# Designing a minibinder for UDP-glucose 4-epimerase

The target is UDP-glucose 4-epimerase from Actinomycetes.

Target sequence: MIPKIVAALQGQAPELRVNGDGSAVRDYLHVEDMADAVCLALSACRPGQWIPYNVGSGRGASILELLDTVPEVTGHTVPVSYGPAAPEPPELVADSSRVRAELGWASPRSDIATIVADAWNAV

Starting binder: MKLLKIFTIISSDPETIAAEARRKIREVAKKHGVDGDLPGIVAVQKDKDDPSLKIVTVWIFNN

The predicted pose of the binder on its target:
């Protein structure tokens, strides 16, 4: 979603299309917080073991909350059109409790304001 | 939830693995328009034939 917002703000698309009313809740994770999880998992590596970790911020944000954040961070408002709801769960949030408890992982950059700011400034 | 990408990094140098992982995560995010939508799975192991080599597999999903 966030790269599509940035593309719309740059004029690469005339608007952002949202399926449904924007109330769907999703887990947004900063790319550097994901990369930190990889680095921490490397230190836990043991011979002959394969250890999987779910990684996500564990915090939900609606698409509407995301769209409200964009002008606060960028000074621009995204043109939005709404279409029919997709047959998707109303909420998808990762259970990252294992990576946090076992590896001491934190997601300090994964508030939606920081994610939007960093995506916008990287353009 | 849809699986967008699986990638594997094999190296003896943790800093090389970290740099490659950041690059690949950013590449997937840009290609699929999912930056900030990146819940995933990270799995690690040491290579059984050369335990100085570490194998990292990353699964990236679209919410």
């Amino acid at each position: 979603m966030i790269p599509k917002i940035v593309a719309a703000l740059q004029g690469q698309a005339p608007e952002l299309r949202v399926n449904g009313d924007g109330s769907a809740v999703r887990d947004y994770l900063h790319v550097e917080d994901m990369a930190d999880a990889v680095c921490l998992a490397l230190s836990a590596c043991r011979p002959g073991q394969w250890i999987p970790y779910n990684v996500g911020s564990g915090r939900g944000a609606s698409i509407l909350e995301l769209l409200d954040t964009v002008p606060e961070v960028t000074g621009h408002t995204v043109p939005v059109s709404y279409g029919p709801a997709a047959p998707e769960p109303p909420e998808l949030v990762a259970d990252s409790s294992r990576v946090r408890a076992e590896l001491g992982w934190a997601s300090p950059r994964s508030d939606i304001a920081t994610i939007v700011a960093d995506a916008w400034n990287a353009v | 939830m849809k699986l967008l990408k699986i990638f594997t990094i094999i190296s003896s140098d943790p800093e090389t693995i970290a740099a490659e992982a950041r690059r690949k995560i950013r590449e997937v995010a840009k290609k699929h328009g999912v930056d900030g939508d990146l819940p995933g799975i990270v799995a690690v192991q040491k290579d059984k034939d050369d335990p100085s080599l570490k194998i990292v597999t990353v699964w990236i999903f679209n919410n």

All structures and changes in binding described here are computed predictions, not measurements.

## The binder's loops and C-terminus

What is the predicted binding outcome of the replacement N63S? No meaningful shift. The binder's terminal N63 lies against target R26 and forms hydrogen bonds with it and with the backbone of target D27. The shorter serine keeps the packing but neither bond, which suggests these bonds add little. The starting binder remains the template, the best design so far, on which each trial is built and against which it is judged.

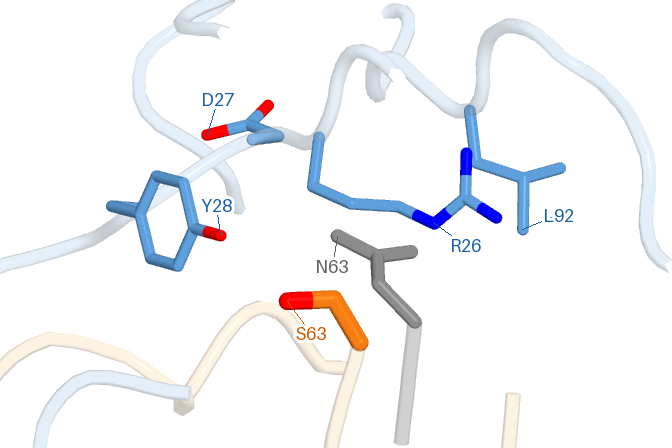
N63S near target R26, D27 and L92, with the old side chain gray, the new one orange and target residues blue. Throughout, dashed lines are the polar contacts of just the one model drawn; a bond that most other predictions lack is treated as absent in the text.

Would D37E be expected to change how strongly the binder holds the target? No, hardly at all. Binder D37 hydrogen-bonds to the backbone of target M1 and rests against target Y28. Glutamate keeps the charge and reaches one carbon further, adding a bond to the backbone of target I2 and packing against target M1 and I2. Its extra flexibility may offset those gains. The template keeps D37.

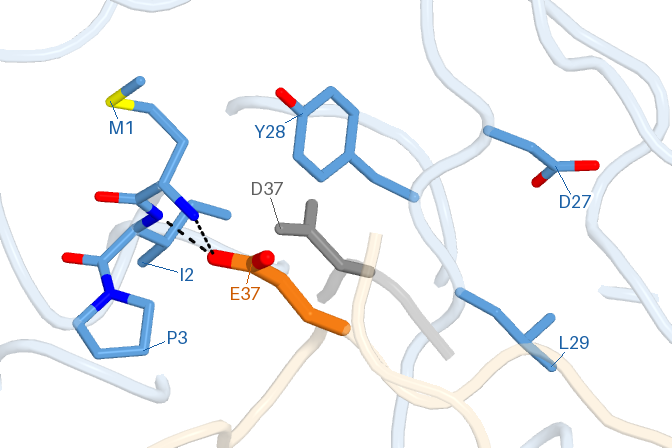
D37E with target M1, I2, P3 and Y28.

How would you describe the predicted impact of G33D on binding? Negligible, most likely. Binder G33 shares a backbone hydrogen bond with target M1. Aspartate gives that up and only brushes target P3 and K4, forming no salt bridge with the lysine. The lost bond appears dispensable, and the replacement is not kept.

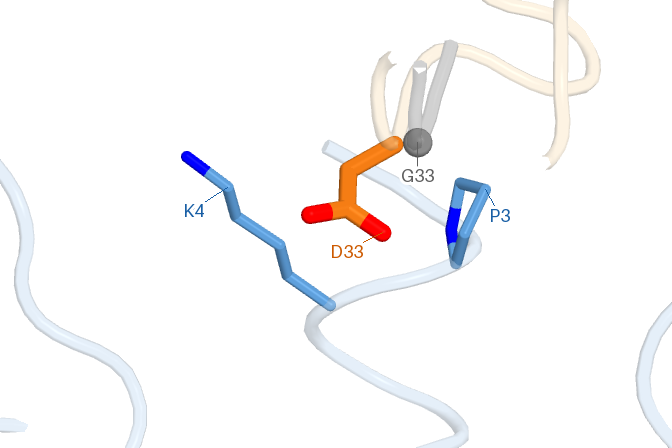
G33D beside target P3 and K4.

## The second strand and the loop before it

If the binder carried P39I, would its modelled binding get stronger? Yes, it would. P39, in the binder's second strand, only grazes target D27, V55 and A94. Isoleucine settles against target D27, while binder D37 gains packing with target M1 and P3, and binder I60 with target M34. Isoleucine's branched side chain suits a strand, whereas proline restricts the backbone, so the whole segment may sit better. I39 joins the template.

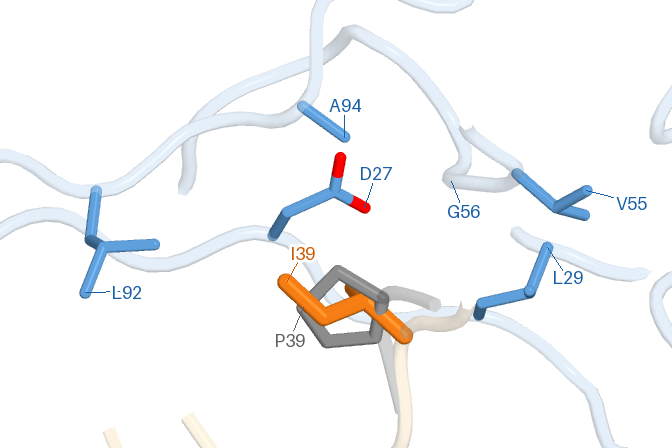
P39I with target D27, V55 and A94.

What does V42L do to predicted binding? It reduces it. Binder V42 pairs its backbone with that of target Y53 and fits its side chain against target V38 and V55. Leucine keeps all this and adds packing with target A37 and Y53, but binder A43 loses target P52 and binder D37 loses target P3. The larger side chain probably crowds a snug site and shifts other residues away. V42 stays.

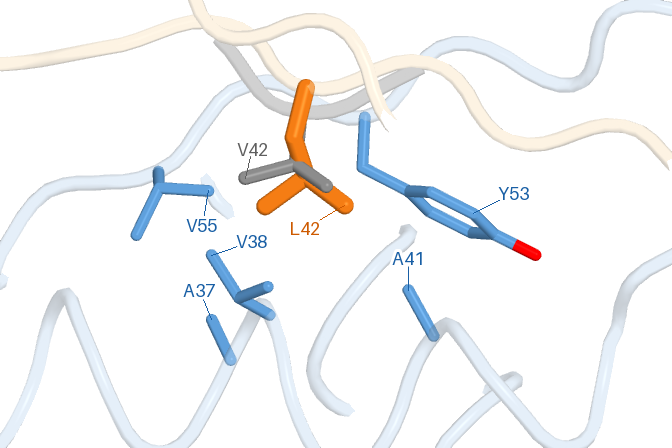
V42L among target A37, V38, Y53 and V55.

Would D37F leave the binder binding any differently from the template? Yes, it is predicted to bind more weakly. Binder D37 now hydrogen-bonds to the backbones of target M1 and I2, and packs against both as well as target P3 and Y28. The phenyl ring cannot form those bonds and lies against target D27 and L92 instead. Among other losses, the backbone bond from binder G36 to target L29 breaks. Since glutamate is tolerated, this site seems to suit an acidic hydrogen-bond acceptor. D37 is retained.

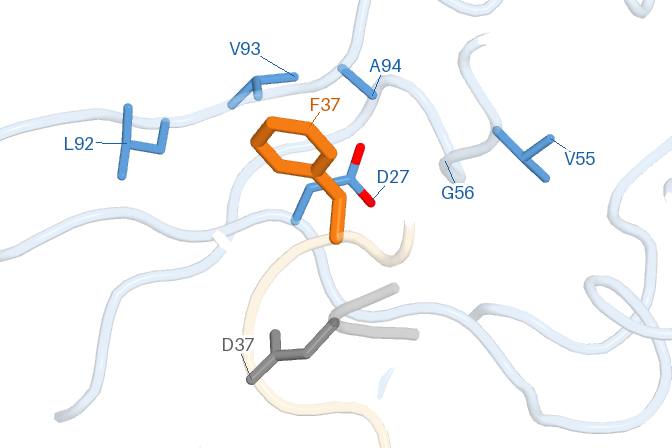
D37F near target D27 and L92, with the old binder laid onto the new pose.

## The chain ends and the third strand

What impact is M1P expected to have on binding? Probably a negligible one. The binder's first residue goes from skimming target L92 as methionine to resting against it as proline. Chain ends are often mobile, which may limit the value of a small hydrophobic contact there. The template is unchanged.

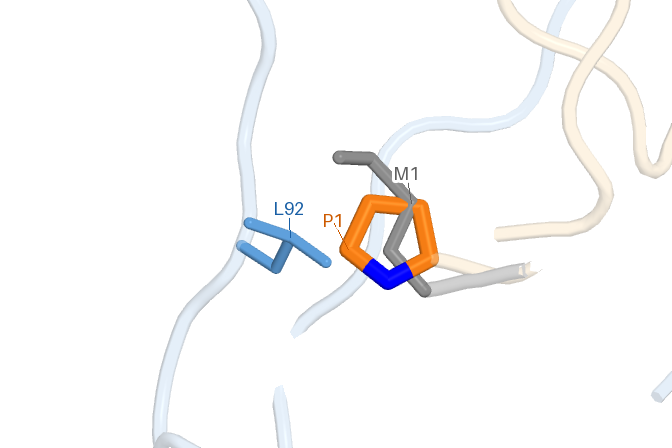
Binder replacement M1P next to target L92.

If the binder carried V58A and N63L together, would predicted binding get stronger? No, it would weaken instead. Binder V58, in the third strand, lightly touches target M34 and V38, while alanine makes no lasting contact. Leucine at position 63 trades asparagine's hydrogen bonds for packing against target D27 and L92. Binder V42 also loses target V55. Serine sheds the same bonds harmlessly, so a gap left by alanine is a plausible cause, but this trial cannot separate the two replacements. Neither is kept.

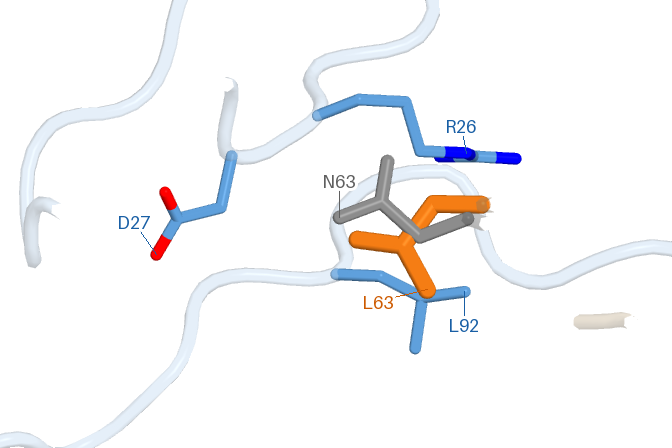
N63L with target R26, D27 and L92.

## Around target L42 and V31

What is the computed binding outcome of P14L with D35L? No real shift. In the binder's helix, L14 packs against target L42, which proline scarcely reaches. In the loop, L35 keeps aspartate's contact with target V31 and adds target D118 and A119. Binder L38 gains a backbone bond with target L29, while binder K54 loses its bond to the backbone of target L42. The gains and losses may cancel, and neither leucine is carried forward.

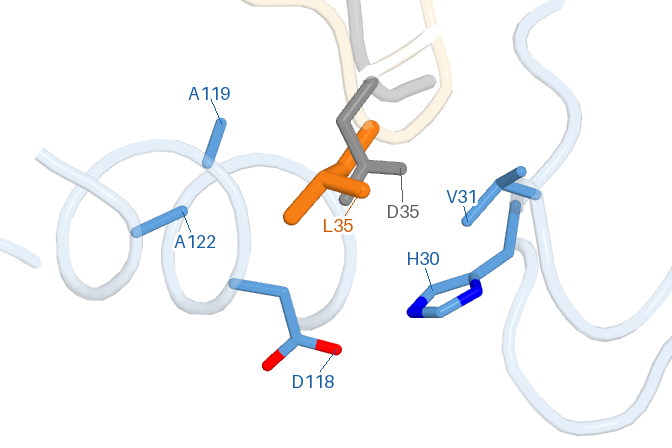
D35L beside target V31, D118 and A119.

Would L38I make the binder bind any differently from the template? Yes, more strongly, according to the prediction. Binder L38, in the second strand, makes only glancing contact with target L29. Isoleucine forms a backbone hydrogen bond with that residue and packs against both it and target V31, although binder I60 loses target M34. The two side chains are the same size, so shape is the likely reason: branching close to the backbone favors an extended strand. I38 enters the template alongside I39.

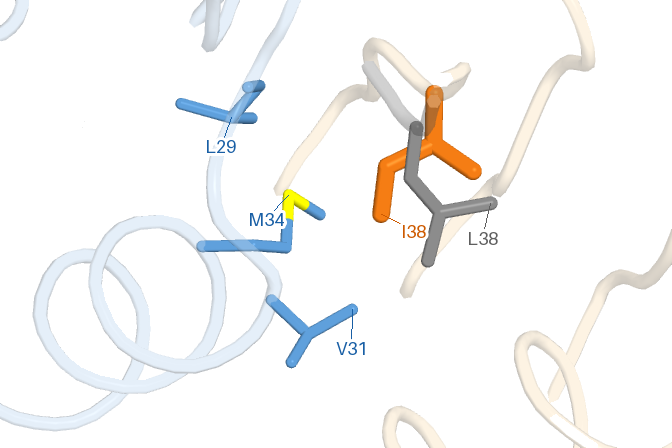
L38I with target L29, V31 and M34.

## The charged side of the binder's helix

How would you describe the effect of R22K on modelled binding? Negative, most likely. Binder R22 lies over target A35 and forms salt bridges with target E32 and D36, a helical turn apart. Lysine keeps its hold on target E32 and A35 but loses D36, and binder K54 loses its bond to the backbone of target L42. Charge alone seems insufficient, probably because arginine's broad, forked tip spans both acids better. R22 stays.

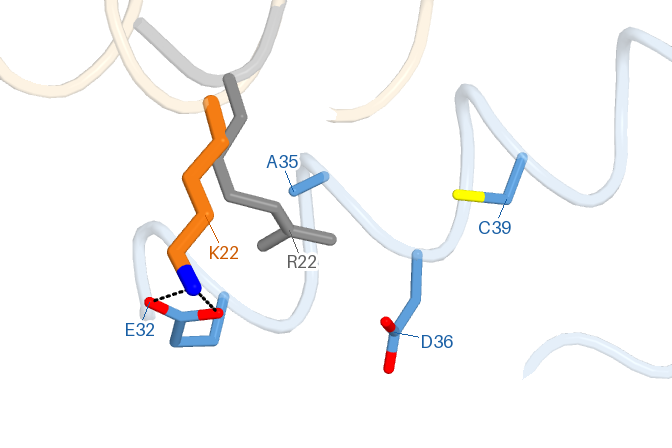
R22K facing target E32, A35 and D36.

If the binder carried R22N, would its predicted binding improve? No, it would become far weaker. Asparagine still touches target A35, but it is short and neutral, and both salt bridges disappear. Arginine, lysine and asparagine thus fare progressively worse as the bridges to target D36 and then E32 are lost, suggesting that each matters. The template keeps its arginine.

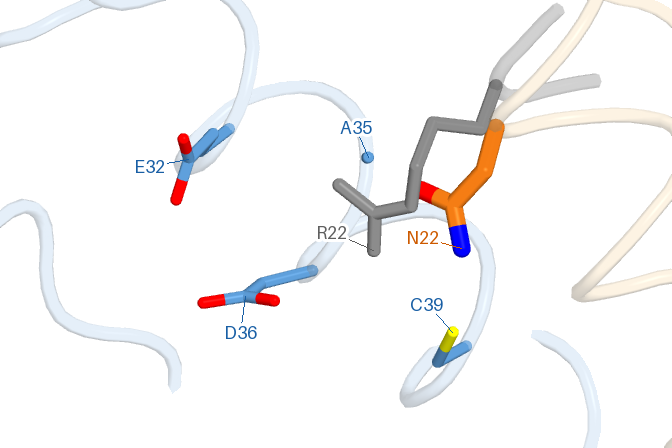
R22N facing target E32, A35 and D36.

What is the expected binding outcome of R22H with R26Y? A reduction. In the template, both binder arginines form salt bridges with target E32, and R22 also reaches target D36. Histidine and tyrosine each hydrogen-bond to target E32 and pack against it, but no salt bridge survives. Binder Y26 gains contact with target V31 as binder I38 loses it. Neutral hydrogen bonds appear to be only a partial substitute for charge pairing, though each replacement's share is unknown. Both are dropped.

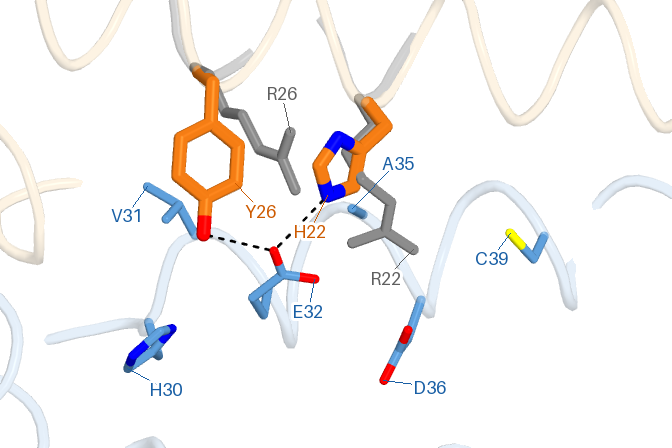
R22H and R26Y with target V31, E32, A35 and D36.

## Along the hydrophobic face of the target's helix

Would K54Q alter predicted binding relative to the template? No, essentially not. Binder K54, in the third strand, hydrogen-bonds to the backbone of target L42 and leans on target C45. Glutamine loses the bond but packs against both. Elsewhere, binder I60 regains target M34 and binder W59 loses target W50. Neither the charge nor the bond looks essential at position 54, and the template stays as it is.

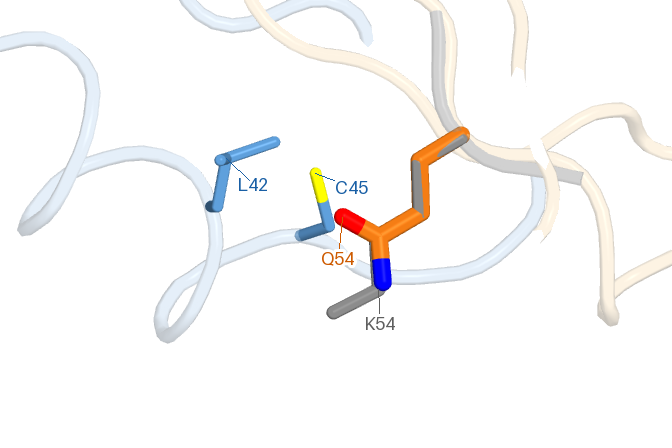
K54Q beside target L42 and C45.

How would you rate the computed impact of I25T on binding? Strongly negative, most likely. From the binder's helix, I25 covers a hydrophobic patch formed by target V31, M34 and A35. Threonine, smaller and polar, reaches only M34 of that patch. Nearby, binder V42 swaps target V55 for A41, and binder V58 meets target V38. Lost hydrophobic burial, together with a hydroxyl in nonpolar surroundings, probably explains the large drop. I25 is retained.

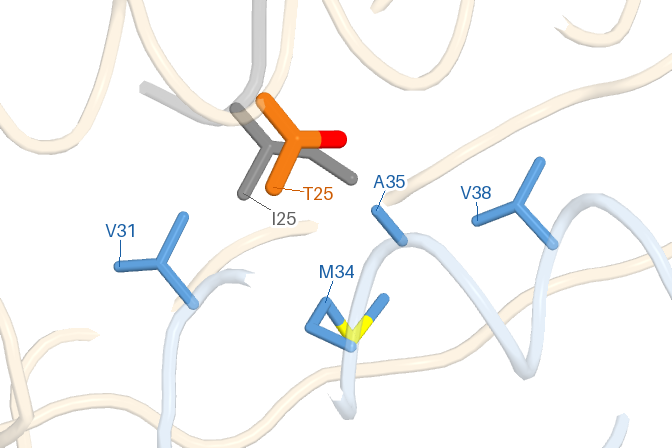
I25T among target V31, M34, A35 and V38.

If the binder carried P14S and D35N, would its binding be expected to strengthen? Yes, it would. Serine rests against target L42 more fully than proline does. Asparagine, like aspartate in the template, only brushes target I2 and V31, and adds faint contacts with target I115 and D118. Binder K54 loses its bond to the backbone of target L42.

These contacts do not readily explain the gain, since leucines at the same positions add packing without benefit. Removing a negative charge near target D118 may help, but leucine removes it too, and neither replacement is tested alone. Both join the template.

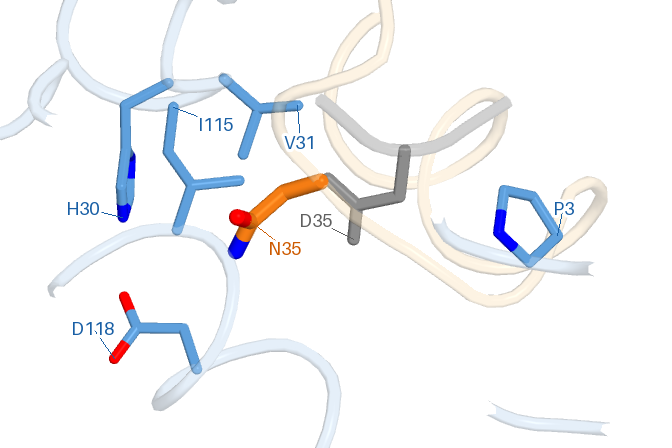
D35N near target V31, I115 and D118.

## The strand beside target D27 and L29

What is the predicted binding outcome of I38N with I39P? A reduction. Binder N38 loses isoleucine's backbone bond with target L29 and its packing against target L29 and V31, while the restored P39 merely grazes target D27. Binder G36 also loses its bond with target L29, binder D37 loses target P3, and binder S14 loses target L42. The two effects cannot be separated, but the result agrees with the earlier gain from each isoleucine. The template keeps both isoleucines.

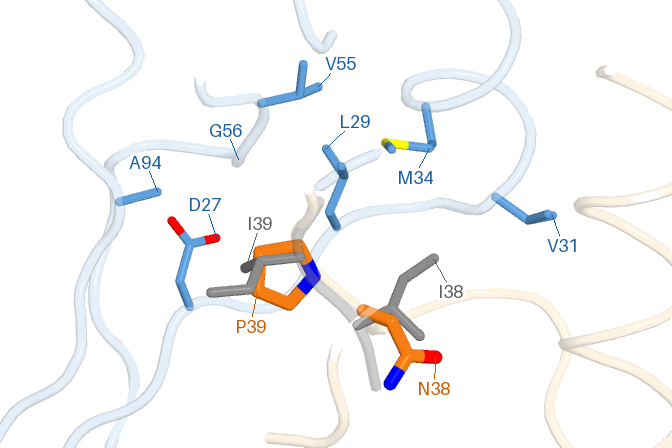
I38N and I39P with target D27, L29, V31 and V55.

## The whole interface

The best design carries P14S, D35N, L38I and P39I. It is predicted to bind far better than the starting binder, and its interface is modelled with confidence.

Final binder: MKLLKIFTIISSDSETIAAEARRKIREVAKKHGVNGDIIGIVAVQKDKDDPSLKIVTVWIFNN

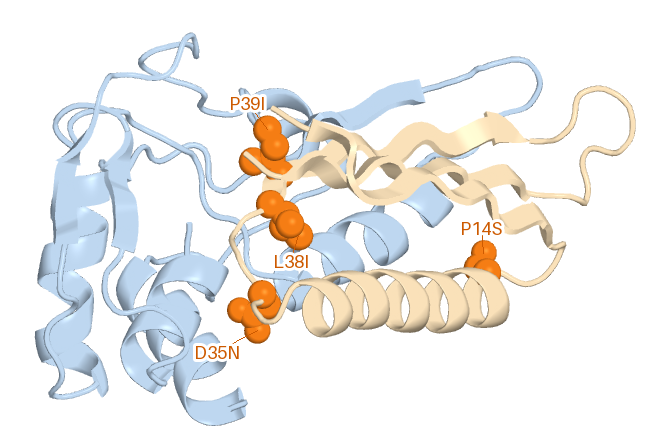
The final complex, with the target pale blue, the binder pale orange and side chains that differ from the start as orange spheres.

On the binder's helix, the predictions favor arginine at position 22 to bridge target E32 and D36, and a hydrophobic side chain such as isoleucine at 25 to cover target V31, M34 and A35. Small polar residues at these positions bring the largest predicted losses. Binder R26 also pairs with target E32, though its contribution is not isolated.

In the binder's second strand, whose backbone pairs with target L29, V55, Y53 and I51, the predictions favor hydrophobic side chains that branch near the backbone: isoleucine at 38 and 39, and valine at 42. Leucine at 38 or 42 and proline at 39 are best avoided. Just before the strand, position 37 suits an acidic residue that can hydrogen-bond to the target's N-terminal backbone, and fares worse with phenylalanine.

Binder S14 and N35 are favored as a pair, while positions 1, 33, 54 and 63 tolerate the single replacements tried. Extra contacts alone do not reliably improve predicted binding. The predictions favor keeping the salt bridges, covering the hydrophobic patch and seating the strand without crowding it.